# Shaping a minibinder against a gamma-glutamyl-gamma-aminobutyrate hydrolase family protein

A lone tryptophan sits in a loop at this site, alongside helices that mix greasy and charged side chains. The target is a gamma-glutamyl-gamma-aminobutyrate hydrolase family protein from candidate bacterial phyla, and the binder has 80 residues. Every structure here is modelled, so each effect on binding is a prediction, not a measurement.

Target: MAPLIGITVSYNWEERRFFLARDYVNAIVRSGGVPLMLPLLDPGGIDQVIKAVDGLLLSGGFDVSPILYGREPKGVGKIDPDRDRFEIEIVHRAYRRRLPILAICRGIQLLNVALGGTLMQRLKGLKHFQESERSKPSHSITIEPGSIFYQIARKKKILVNSFHNDAIDNLSPKLRPTGWAEDGIIEVVEGKNRANILGVQFHPECMFDSDPVMRRIFQWFIKVANRSSYSRG

Starting binder: MSRRIRADISFEDREGRRLHLRVRLEPGEIAFQDLEIDEVPFVAIVRLDERGRVKVYLYRRGGNPFVFYEAREVEARLRR

Predicted complex (target, then binder):
């Protein structure tokens, strides 16, 4: 039975609609998972969802509210405090249940904050917000040998896309960094203590068709989610 | 493994009123508590660091989320 993947979504308050870029859905389906879009839920709903899903995907979106990591806003773009609260609460439960987590872009930042880390705001350098197509890479990252991500990438250096203005500052003690941009910005994190957690600052879903490394990120995620499903069965 | 700690917290709001809340969280986690201050709805955001220090932030529910207040005179009792 294919693993069920809960995917967090954005909310457009003007149109009063939840939305999710189709690339996330396609990446999960084409990797053998069943996507389930998660609206905002209270703690009881979160408990039910966590018991039902085999993995959690934290999708991209607005900036994480600086209040959540104890900082004053410094030119932060749009935020969604309700989404921030929901995602922090579901991450805490997923972590405690050792549920596999894949965190993308905003997702890696939210994951870090939820588990005790901080962000640096206003990366104004054009190096980290490309003006080219989302499916094309803009800069390189160096990957820690022996890491889970190194096994996925099968090489020490890869090219990635980039669409972010914030970045990890202090990393949560529950995570370890396994990939960096040339300027030292953390681009990949992994869970400690054999937790099946992978966070990436770039958008692999946008490069799914063009880059086998990006496809292997989702293949890895479905594989570990499938093992989680098997353990519950 | 869960190491959630019960935190009994008192603090002052922007107008000097003494408020109390109770949360459960692990060090490094964030807890949210809905509360009313003089019949106005707020959200309290509670952070507990690895050294046991507690900070509390308040923002008005349904208001401008960029406008918040860091609580003062925070006192916390932590119990396992």
């Amino acid at each position: 039975m294919a693993p069920l993947i809960g995917i967090t979504v954005s909310y457009n308050w003007e149109e009063r609609r939840f939305f999710l870029a189709r690339d996330y859905v396609n990446a999960i389906v084409r990797s053998g998972g069943v996507p389930l879009m998660l609206p905002l839920l209270d703690p009881g709903g979160i408990d039910q969802v966590i018991k039902a899903v085999d993995g959690l995907l934290l999708s991209g979106g607005f900036d994480v509210s600086p209040i959540l990591y104890g900082r004053e806003p410094k030119g932060v773009g749009k935020i969604d405090p309700d989404r921030d609260r929901f995602e922090i609460e579901i991450v805490h439960r997923a972590y405690r249940r050792r549920l596999p987590i894949l965190a993308i872009c905003r997702g890696i930042q939210l994951l870090n904050v939820a588990l005790g880390g901080t962000l640096m705001q206003r990366l104004k350098g054009l190096k980290h917000f490309q003006e080219s197509e989302r499916s094309k890479p803009s800069h390189s990252i160096t990957i820690e040998p022996g890491s889970i991500f190194y096994q996925i990438a099968r090489k020490k250096k890869i090219l990635v896309n980039s669409f972010h203005n914030d970045a990890i500052d202090n990393l949560s003690p529950k995570l370890r960094p396994t990939g960096w941009a040339e300027d030292g910005i953390i681009e990949v994190v992994e869970g400690k203590n054999r937790a099946n957690i992978l966070g990436v600052q770039f958008h692999p879903e946008c490069m799914f068709d063009s880059d086998p490394v990006m496809r292997r990120i989702f293949q890895w995620f479905i594989k570990v989610a499938n093992r989680s499903s098997y353990s519950r069965g | 493994m869960s190491r959630r700690i019960r935190a009994d917290i008192s603090f002052e709001d922007r107008e000097g009123r003494r408020l109390h809340l109770r949360v459960r969280l692990e060090p490094g986690e964030i807890a949210f508590q809905d509360l009313e201050i003089d019949e106005v709805p707020f959200v309290a955001i509670v952070r507990l660091d690895e050294r046991g220090r507690v900070k509390v932030y308040l923002y008005r529910r349904g208001g401008n989320p960029f406008v918040f207040y860091e609580a003062r005179e925070v006192e916390a009792r932590l119990r396992r």

Each variant is built on and compared with the reference, the best design so far. Mutated residues are the binder's, and the partners they touch are the target's.

## I30V+F32L

Loop residue Ile30 rests on Leu68, Ile88 and Val113, and strand residue Phe32 on Leu68, Arg85, Ile88 and Glu89. Any binding benefit from I30V+F32L?

Prediction: None; it is a liability. Val30 trades Leu68 and Val113 for Ala114, and Leu32 loses Glu89. The smaller pair probably covers this patch less well.

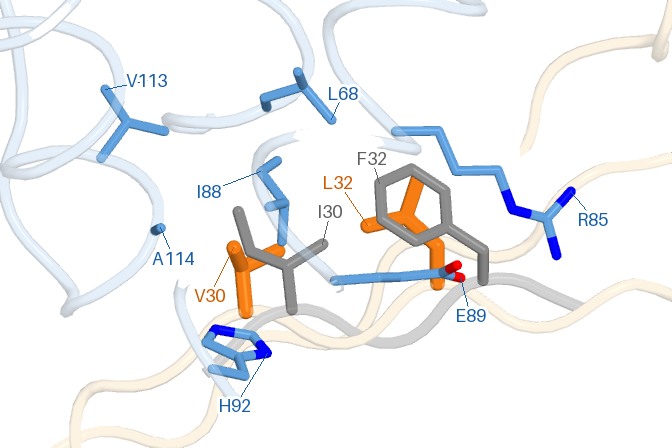
I30V+F32L near Leu68, Ile88 and Glu89, with old side chains gray, new ones orange and target residues blue. Throughout, dashed lines are the polar contacts of just the one model drawn; a bond that most other predictions lack is treated as absent in the text.

## G28L+F32H+R47S

Gly28 makes a backbone hydrogen bond with Gly116, and Phe32 covers the Leu68 patch. Arg47, on a strand, bonds to Leu68's backbone and touches Tyr69. Would you expect G28L+F32H+R47S to loosen the hold?

Prediction: Yes, greatly. No reliable pose emerges, so the cause is uncertain, though polar histidine may suit a greasy patch poorly.

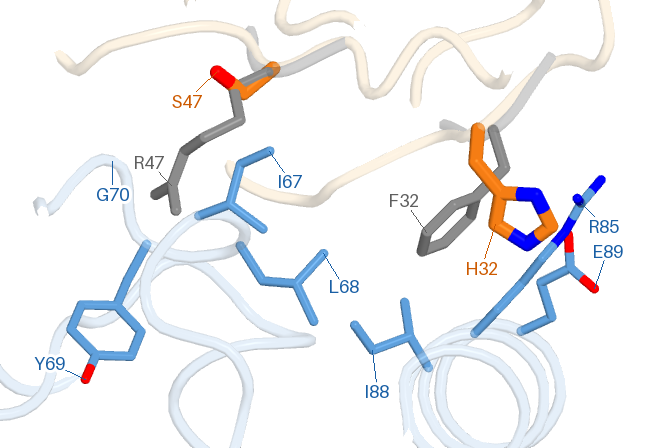
F32H+R47S laid onto the earlier pose, near Leu68, Tyr69 and Ile88.

## F32I+R47Q

Phe32 and Arg47 both touch Leu68. Does F32I+R47Q bind more tightly or more loosely?

Prediction: Far more loosely, with no dependable placement. Isoleucine may be a poor substitute for a flat ring, but either mutation could be responsible.

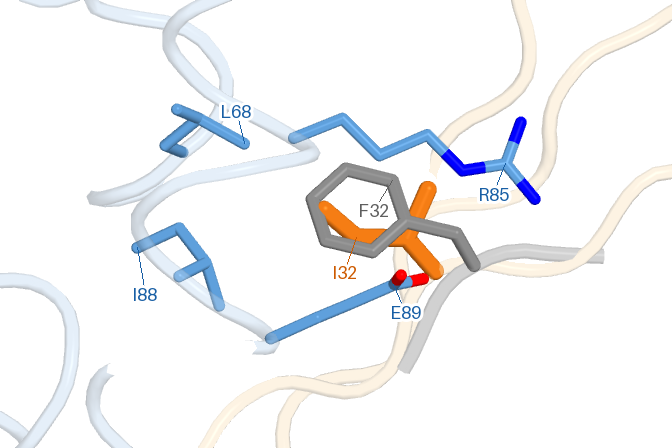
F32I with Leu68, Arg85, Ile88 and Glu89.

## I30P+V43T

Ile30 lies against Leu68, Ile88 and Val113, while strand residue Val43 grazes Arg85. Before we order it, is I30P+V43T better or worse?

Prediction: Better, and it becomes the reference. Pro30 keeps Ile88, and Thr43 hydrogen-bonds to Arg85. The binder's Glu29 loses its salt bridge with Arg96 but bonds to His92 and touches Ala114 and Leu115. A stiffer loop, the new hydroxyl or both may help.

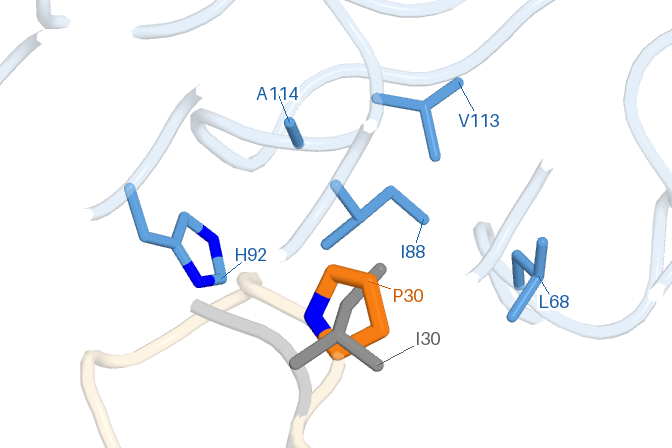
I30P near Leu68, Ile88 and His92.

## K55R+F66P

Strand residue Lys55 has no lasting partner, and loop residue Phe66 leans on Ile79. Anything to gain from K55R+F66P?

Prediction: No benefit, no harm, so the reference stays. Arg55 also finds no partner. Pro66 holds Ile79 and takes over Pro81 from the binder's Pro65, apparently an even exchange.

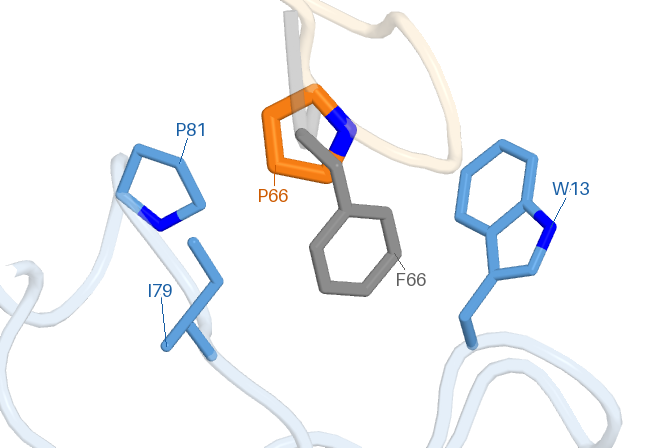
F66P with Trp13, Ile79 and Pro81.

## R47L+Y59E

Arg47 bonds to Leu68's backbone and touches Tyr69, while strand residue Tyr59 brushes Pro81. Would R47L+Y59E loosen the hold?

Prediction: No, it is about unchanged, and the reference stays. Leu47 rests on Leu68 and Glu59 on Pro81, so packing may offset the lost hydrogen bond.

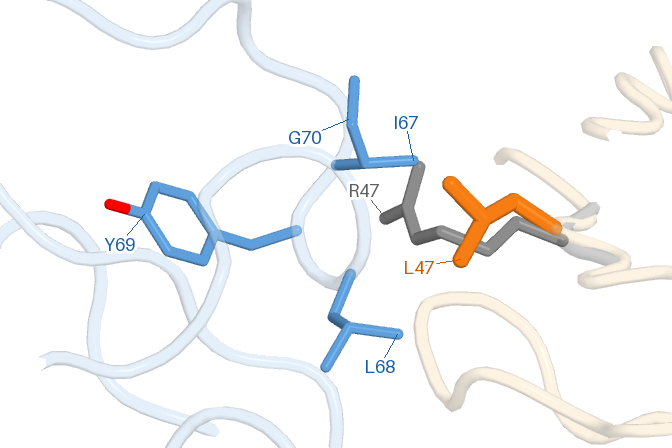
R47L beside Ile67, Leu68 and Tyr69.

## E29F+P65V

Loop residue Glu29 bonds to His92, pairs with Lys174 and touches Ala114 and Leu115. Pro65 sits on Pro81. Is E29F+P65V a tighter or looser binder?

Prediction: Looser. Phe29 reaches Leu115 and Gly116 but makes neither polar link, and Val65 loses contact. The binder's Glu26 also parts from Lys174, so lost charge pairing is a plausible cost.

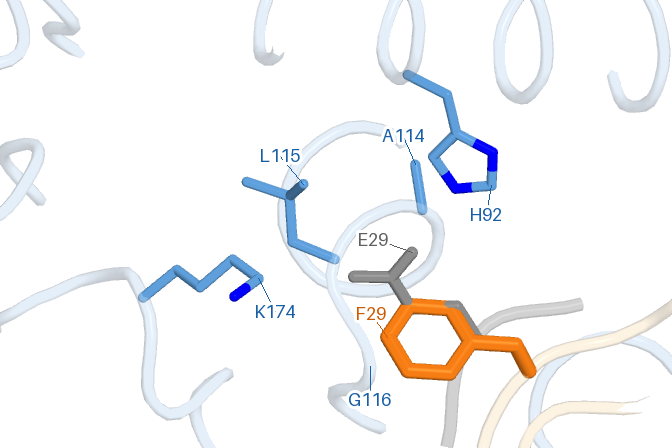
E29F near His92, Leu115 and Lys174.

## E26L+F66I+F68G

Loop residue Glu26 forms a salt bridge with Lys174, Phe66 touches Ile79, and strand residue Phe68 covers Ile67. Should an order for E26L+F66I+F68G bring a better or worse binder?

Prediction: A far worse one. The pose shifts, Leu26 and Gly68 lack steady partners, and Ile66 only skims Ile79. Losing a salt bridge and two rings together likely removes too much support.

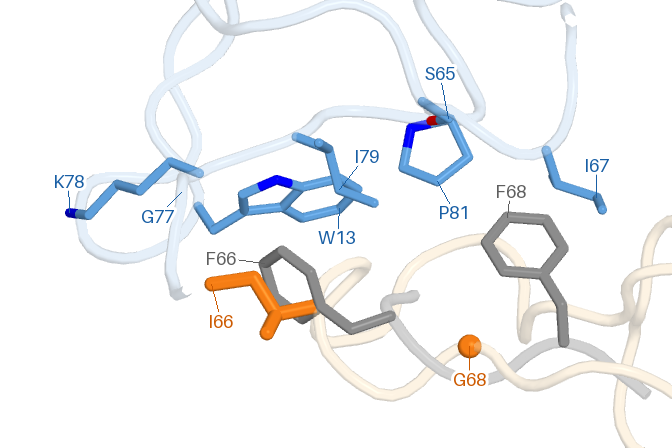
F66I+F68G near Ile67, Ile79 and Pro81.

## F32T+R47K

Phe32 spans Leu68, Arg85, Ile88 and Glu89, and Arg47 bonds to Leu68's backbone. Any benefit from F32T+R47K?

Prediction: None; it is a large liability. Thr32 touches Arg85 and bonds to Glu89 but leaves Leu68 and Ile88, while Lys47 makes only glancing contact. The new hydrogen bond seems a poor return for lost hydrophobic cover.

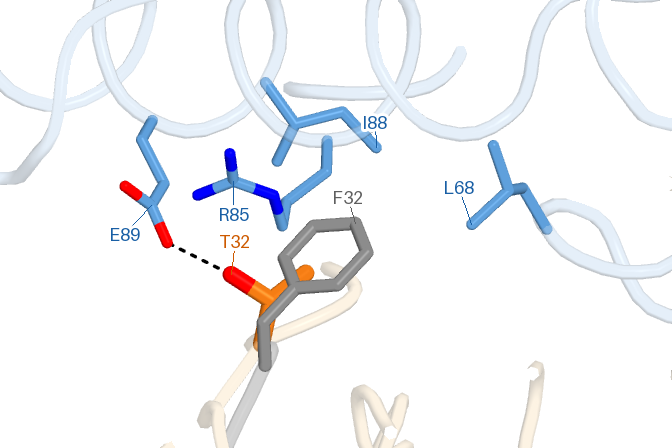
F32T with Leu68, Arg85, Ile88 and Glu89.

## E29S+F66L+F68I

Glu29 engages His92 and Lys174, Phe66 meets Ile79, and Phe68 meets Ile67. Would you expect E29S+F66L+F68I to weaken the grip?

Prediction: Yes, sharply. Leu66 reaches Trp13, Asp80 and Pro81, and Ile68 adds Ile79 and Pro81. Yet Ser29 holds nothing, and both salt bridges to Lys174 vanish. Extra packing apparently cannot compensate.

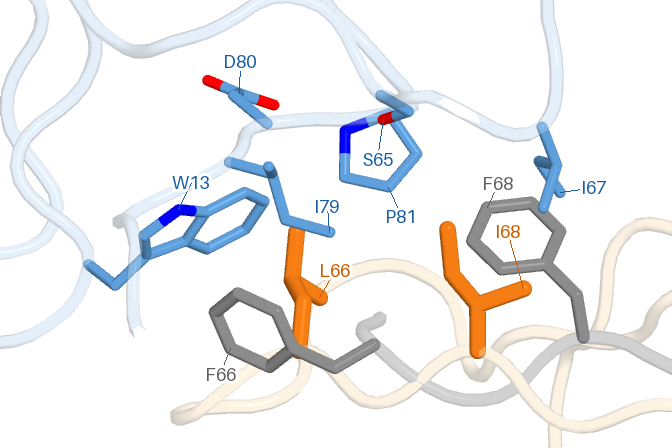
F66L+F68I near Trp13, Ile67, Ile79 and Pro81.

## R47L+N64R+F66P

Arg47 bonds to Leu68's backbone, loop residue Asn64 has no steady partner, and Phe66 touches Ile79. Does R47L+N64R+F66P bind more tightly or more loosely?

Prediction: More tightly, making it the reference. Arg64 lies against Trp13, Pro66 meets Ile79 and Pro81, and Leu47 only grazes the target. The binder's Tyr59 gains a hydrogen bond to Asp82. Arginine stacks well on aromatic rings, and the other two mutations appeared in neutral variants, so N64R is an appealing explanation, though it is not isolated.

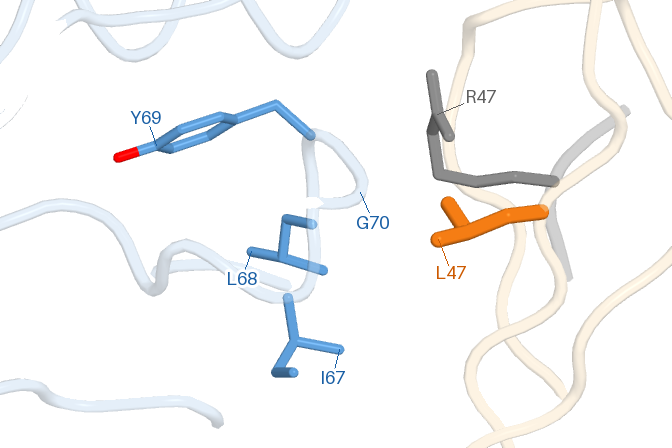
R47L near Ile67, Leu68 and Gly70.

## R4V+P30V+R64N

Loop residue Arg4 sits near the like-charged Arg96, Pro30 touches Leu68, Ile88 and Val113, and Arg64 lies on Trp13. As a candidate to order, is R4V+P30V+R64N better or worse?

Prediction: Far worse. Val4 has no partner, Val30 loses Val113, and Asn64 still touches Trp13. These modest contact changes do not explain so large a drop.

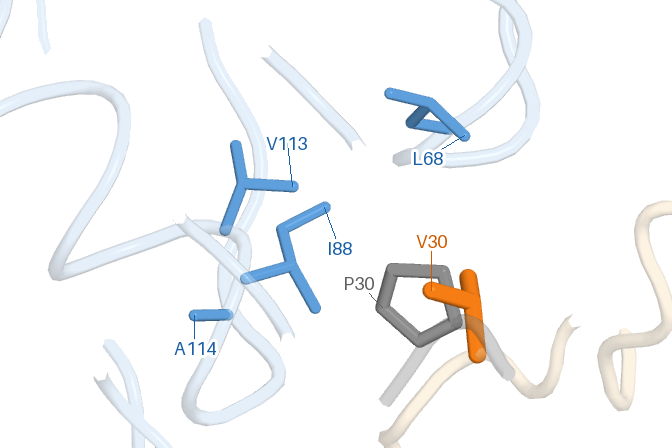
P30V with Leu68, Ile88 and Val113.

## P30L+G62K

Pro30 rests on Leu68, Ile88 and Val113, and loop residue Gly62 brushes Asp82. Does P30L+G62K offer any benefit?

Prediction: No, it is a heavy liability. Leu30 loses Val113, Lys62 finds no partner, and the binder's Glu29 lets go of His92, Leu115 and Lys174. Replacing proline and glycine may disturb the shapes of their loops.

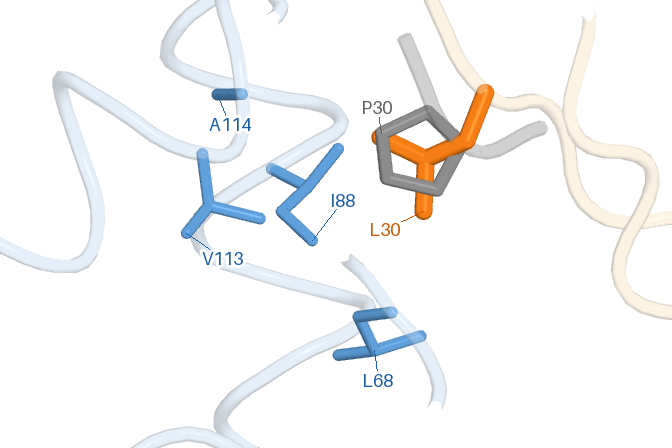
P30L with Leu68, Ile88 and Val113.

## R24E+D34I

On the binder's strands, Arg24 has no lasting contact and Asp34 forms a salt bridge with Arg85. Would R24E+D34I loosen the hold?

Prediction: No, it tightens it, and this becomes the reference. Glu24 grazes Arg96, and Ile34 rests on Asp42. The binder's Arg61 now pairs with Asp42, despite lying near Arg85. Removing an acid near Asp42 and adding one near Arg96 may both improve the charge match.

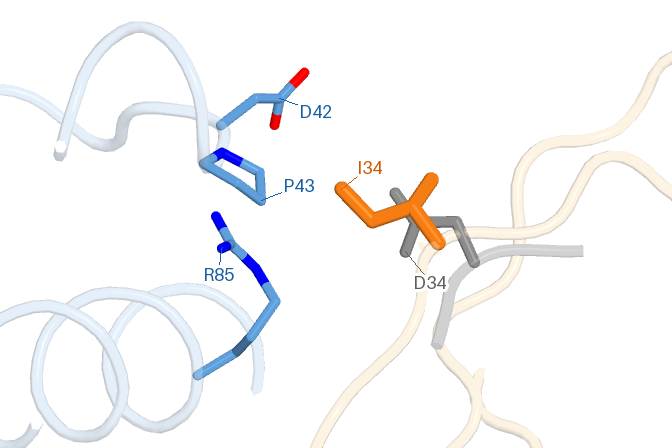
D34I near Asp42, Pro43 and Arg85.

## R4P+L47R+R64N

Arg4 is near Arg96, Leu47 skims Ile67 and Leu68, and Arg64 lies on Trp13. Is R4P+L47R+R64N tighter or looser?

Prediction: Looser. Pro4 has no partner, Arg47 regains Leu68's backbone, and Asn64 keeps Trp13, while the binder's Glu26 loses Lys174. Both variants carrying R64N fare worse, but both also replace Arg4, so the blame cannot be assigned.

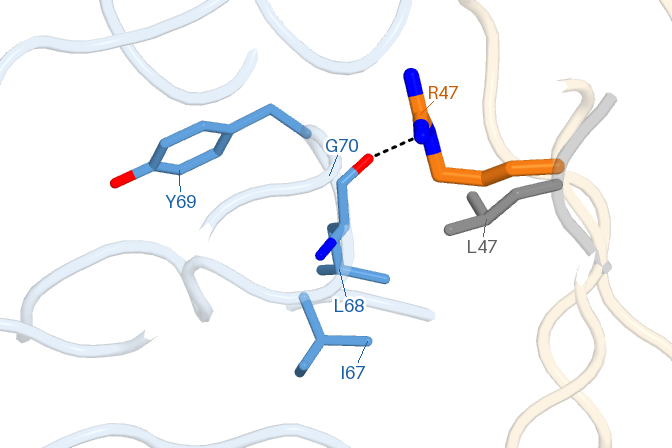
L47R beside Leu68 and Tyr69.

## F32H+R61K+P66I

Phe32 covers the Leu68 patch, loop residue Arg61 pairs with Asp42, and Pro66 touches Ile79 and Pro81. If we order F32H+R61K+P66I, should binding improve or drop?

Prediction: It drops steeply, and no trustworthy pose forms. Histidine may again be too polar, although two other contact residues change with it.

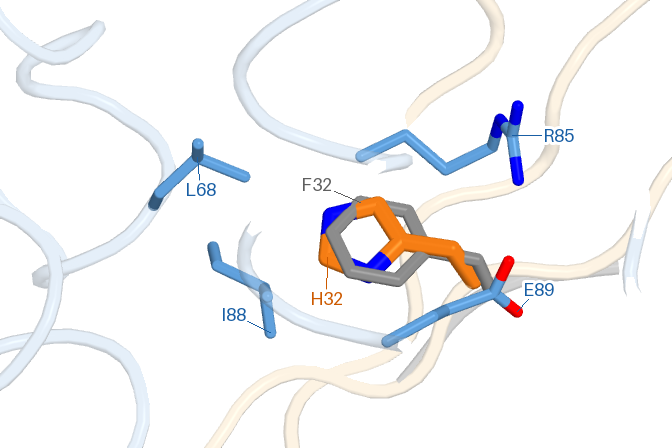
F32H laid onto the earlier pose, near Leu68, Arg85 and Ile88.

## F32Y+Y59F+R61Q

Phe32 sits on the same patch, Tyr59 touches Pro81 and bonds to Asp82, and Arg61 pairs with Asp42. Any benefit from F32Y+Y59F+R61Q?

Prediction: None; it is a major liability, with no settled pose. Phe59 lacks the hydroxyl for Asp82, Gln61 lacks the charge for Asp42, and Tyr32 adds a hydroxyl that may not fit. Any could matter.

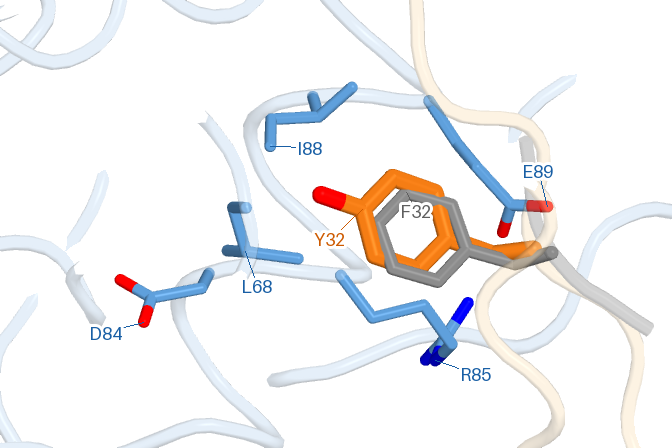
F32Y laid onto the earlier pose, near Leu68, Asp84, Arg85 and Ile88.

## R4Q+E29S

Arg4 neighbours Arg96, while Glu29 touches Leu115 and pairs with Lys174. Would you expect R4Q+E29S to loosen the hold?

Prediction: Yes, greatly. The binder adopts a different pose, and neither new residue has a steady partner. Every variant replacing Glu29 fares worse, suggesting that it helps position this loop.

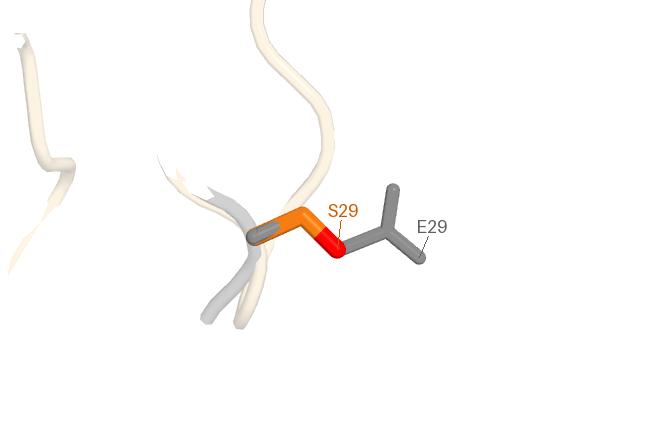
E29S with the old binder laid onto the new pose, where no target residue is close enough to draw.

## What this target wants

The best design is the R24E+D34I variant, which also carries I30P+V43T and R47L+N64R+F66P. It is predicted to bind far better than the start, with a confidently modelled interface.

Final binder: MSRRIRADISFEDREGRRLHLRVELEPGEPAFQILEIDEVPFTAIVLLDERGRVKVYLYRRGGRPPVFYEAREVEARLRR

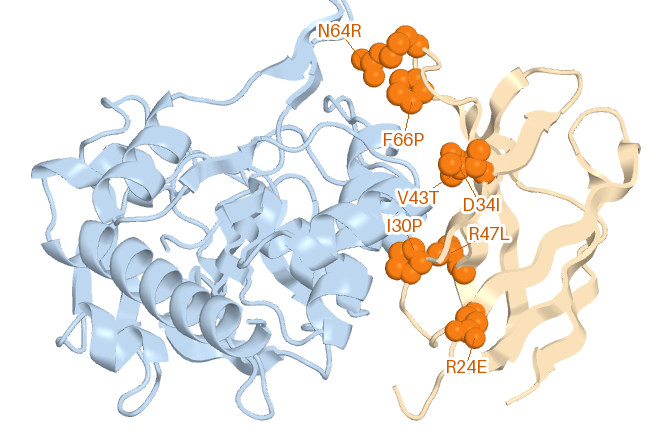
The final complex, with the target pale blue, the binder pale orange and side chains that differ from the start as orange spheres.

The predictions favor a hydrophobic center, with the binder's Phe32 over the target's Leu68 and Ile88, and Pro30 against Leu68 and Val113. Further along, the binder's Ile45, Tyr57, Pro66 and Phe68 cover the target's Leu68, Ile67, Ile79 and Pro81. Position 47 tolerates leucine in place of arginine.

Around that center, they favor matched partners: binder acids at 26 and 29 for the target's Lys174, Tyr59 for its Asp82, Arg61 and Ile34 beside its Asp42, Thr43 against its Arg85, and Arg64 on its Trp13.

They disfavor replacing the binder's Phe32, even with tyrosine, swapping its Pro30 for valine or leucine, and removing its Glu29. No variant lacking the binder's Arg4 improves either, despite the nearby like charge. Because every variant combines mutations, these preferences are inferences from combinations.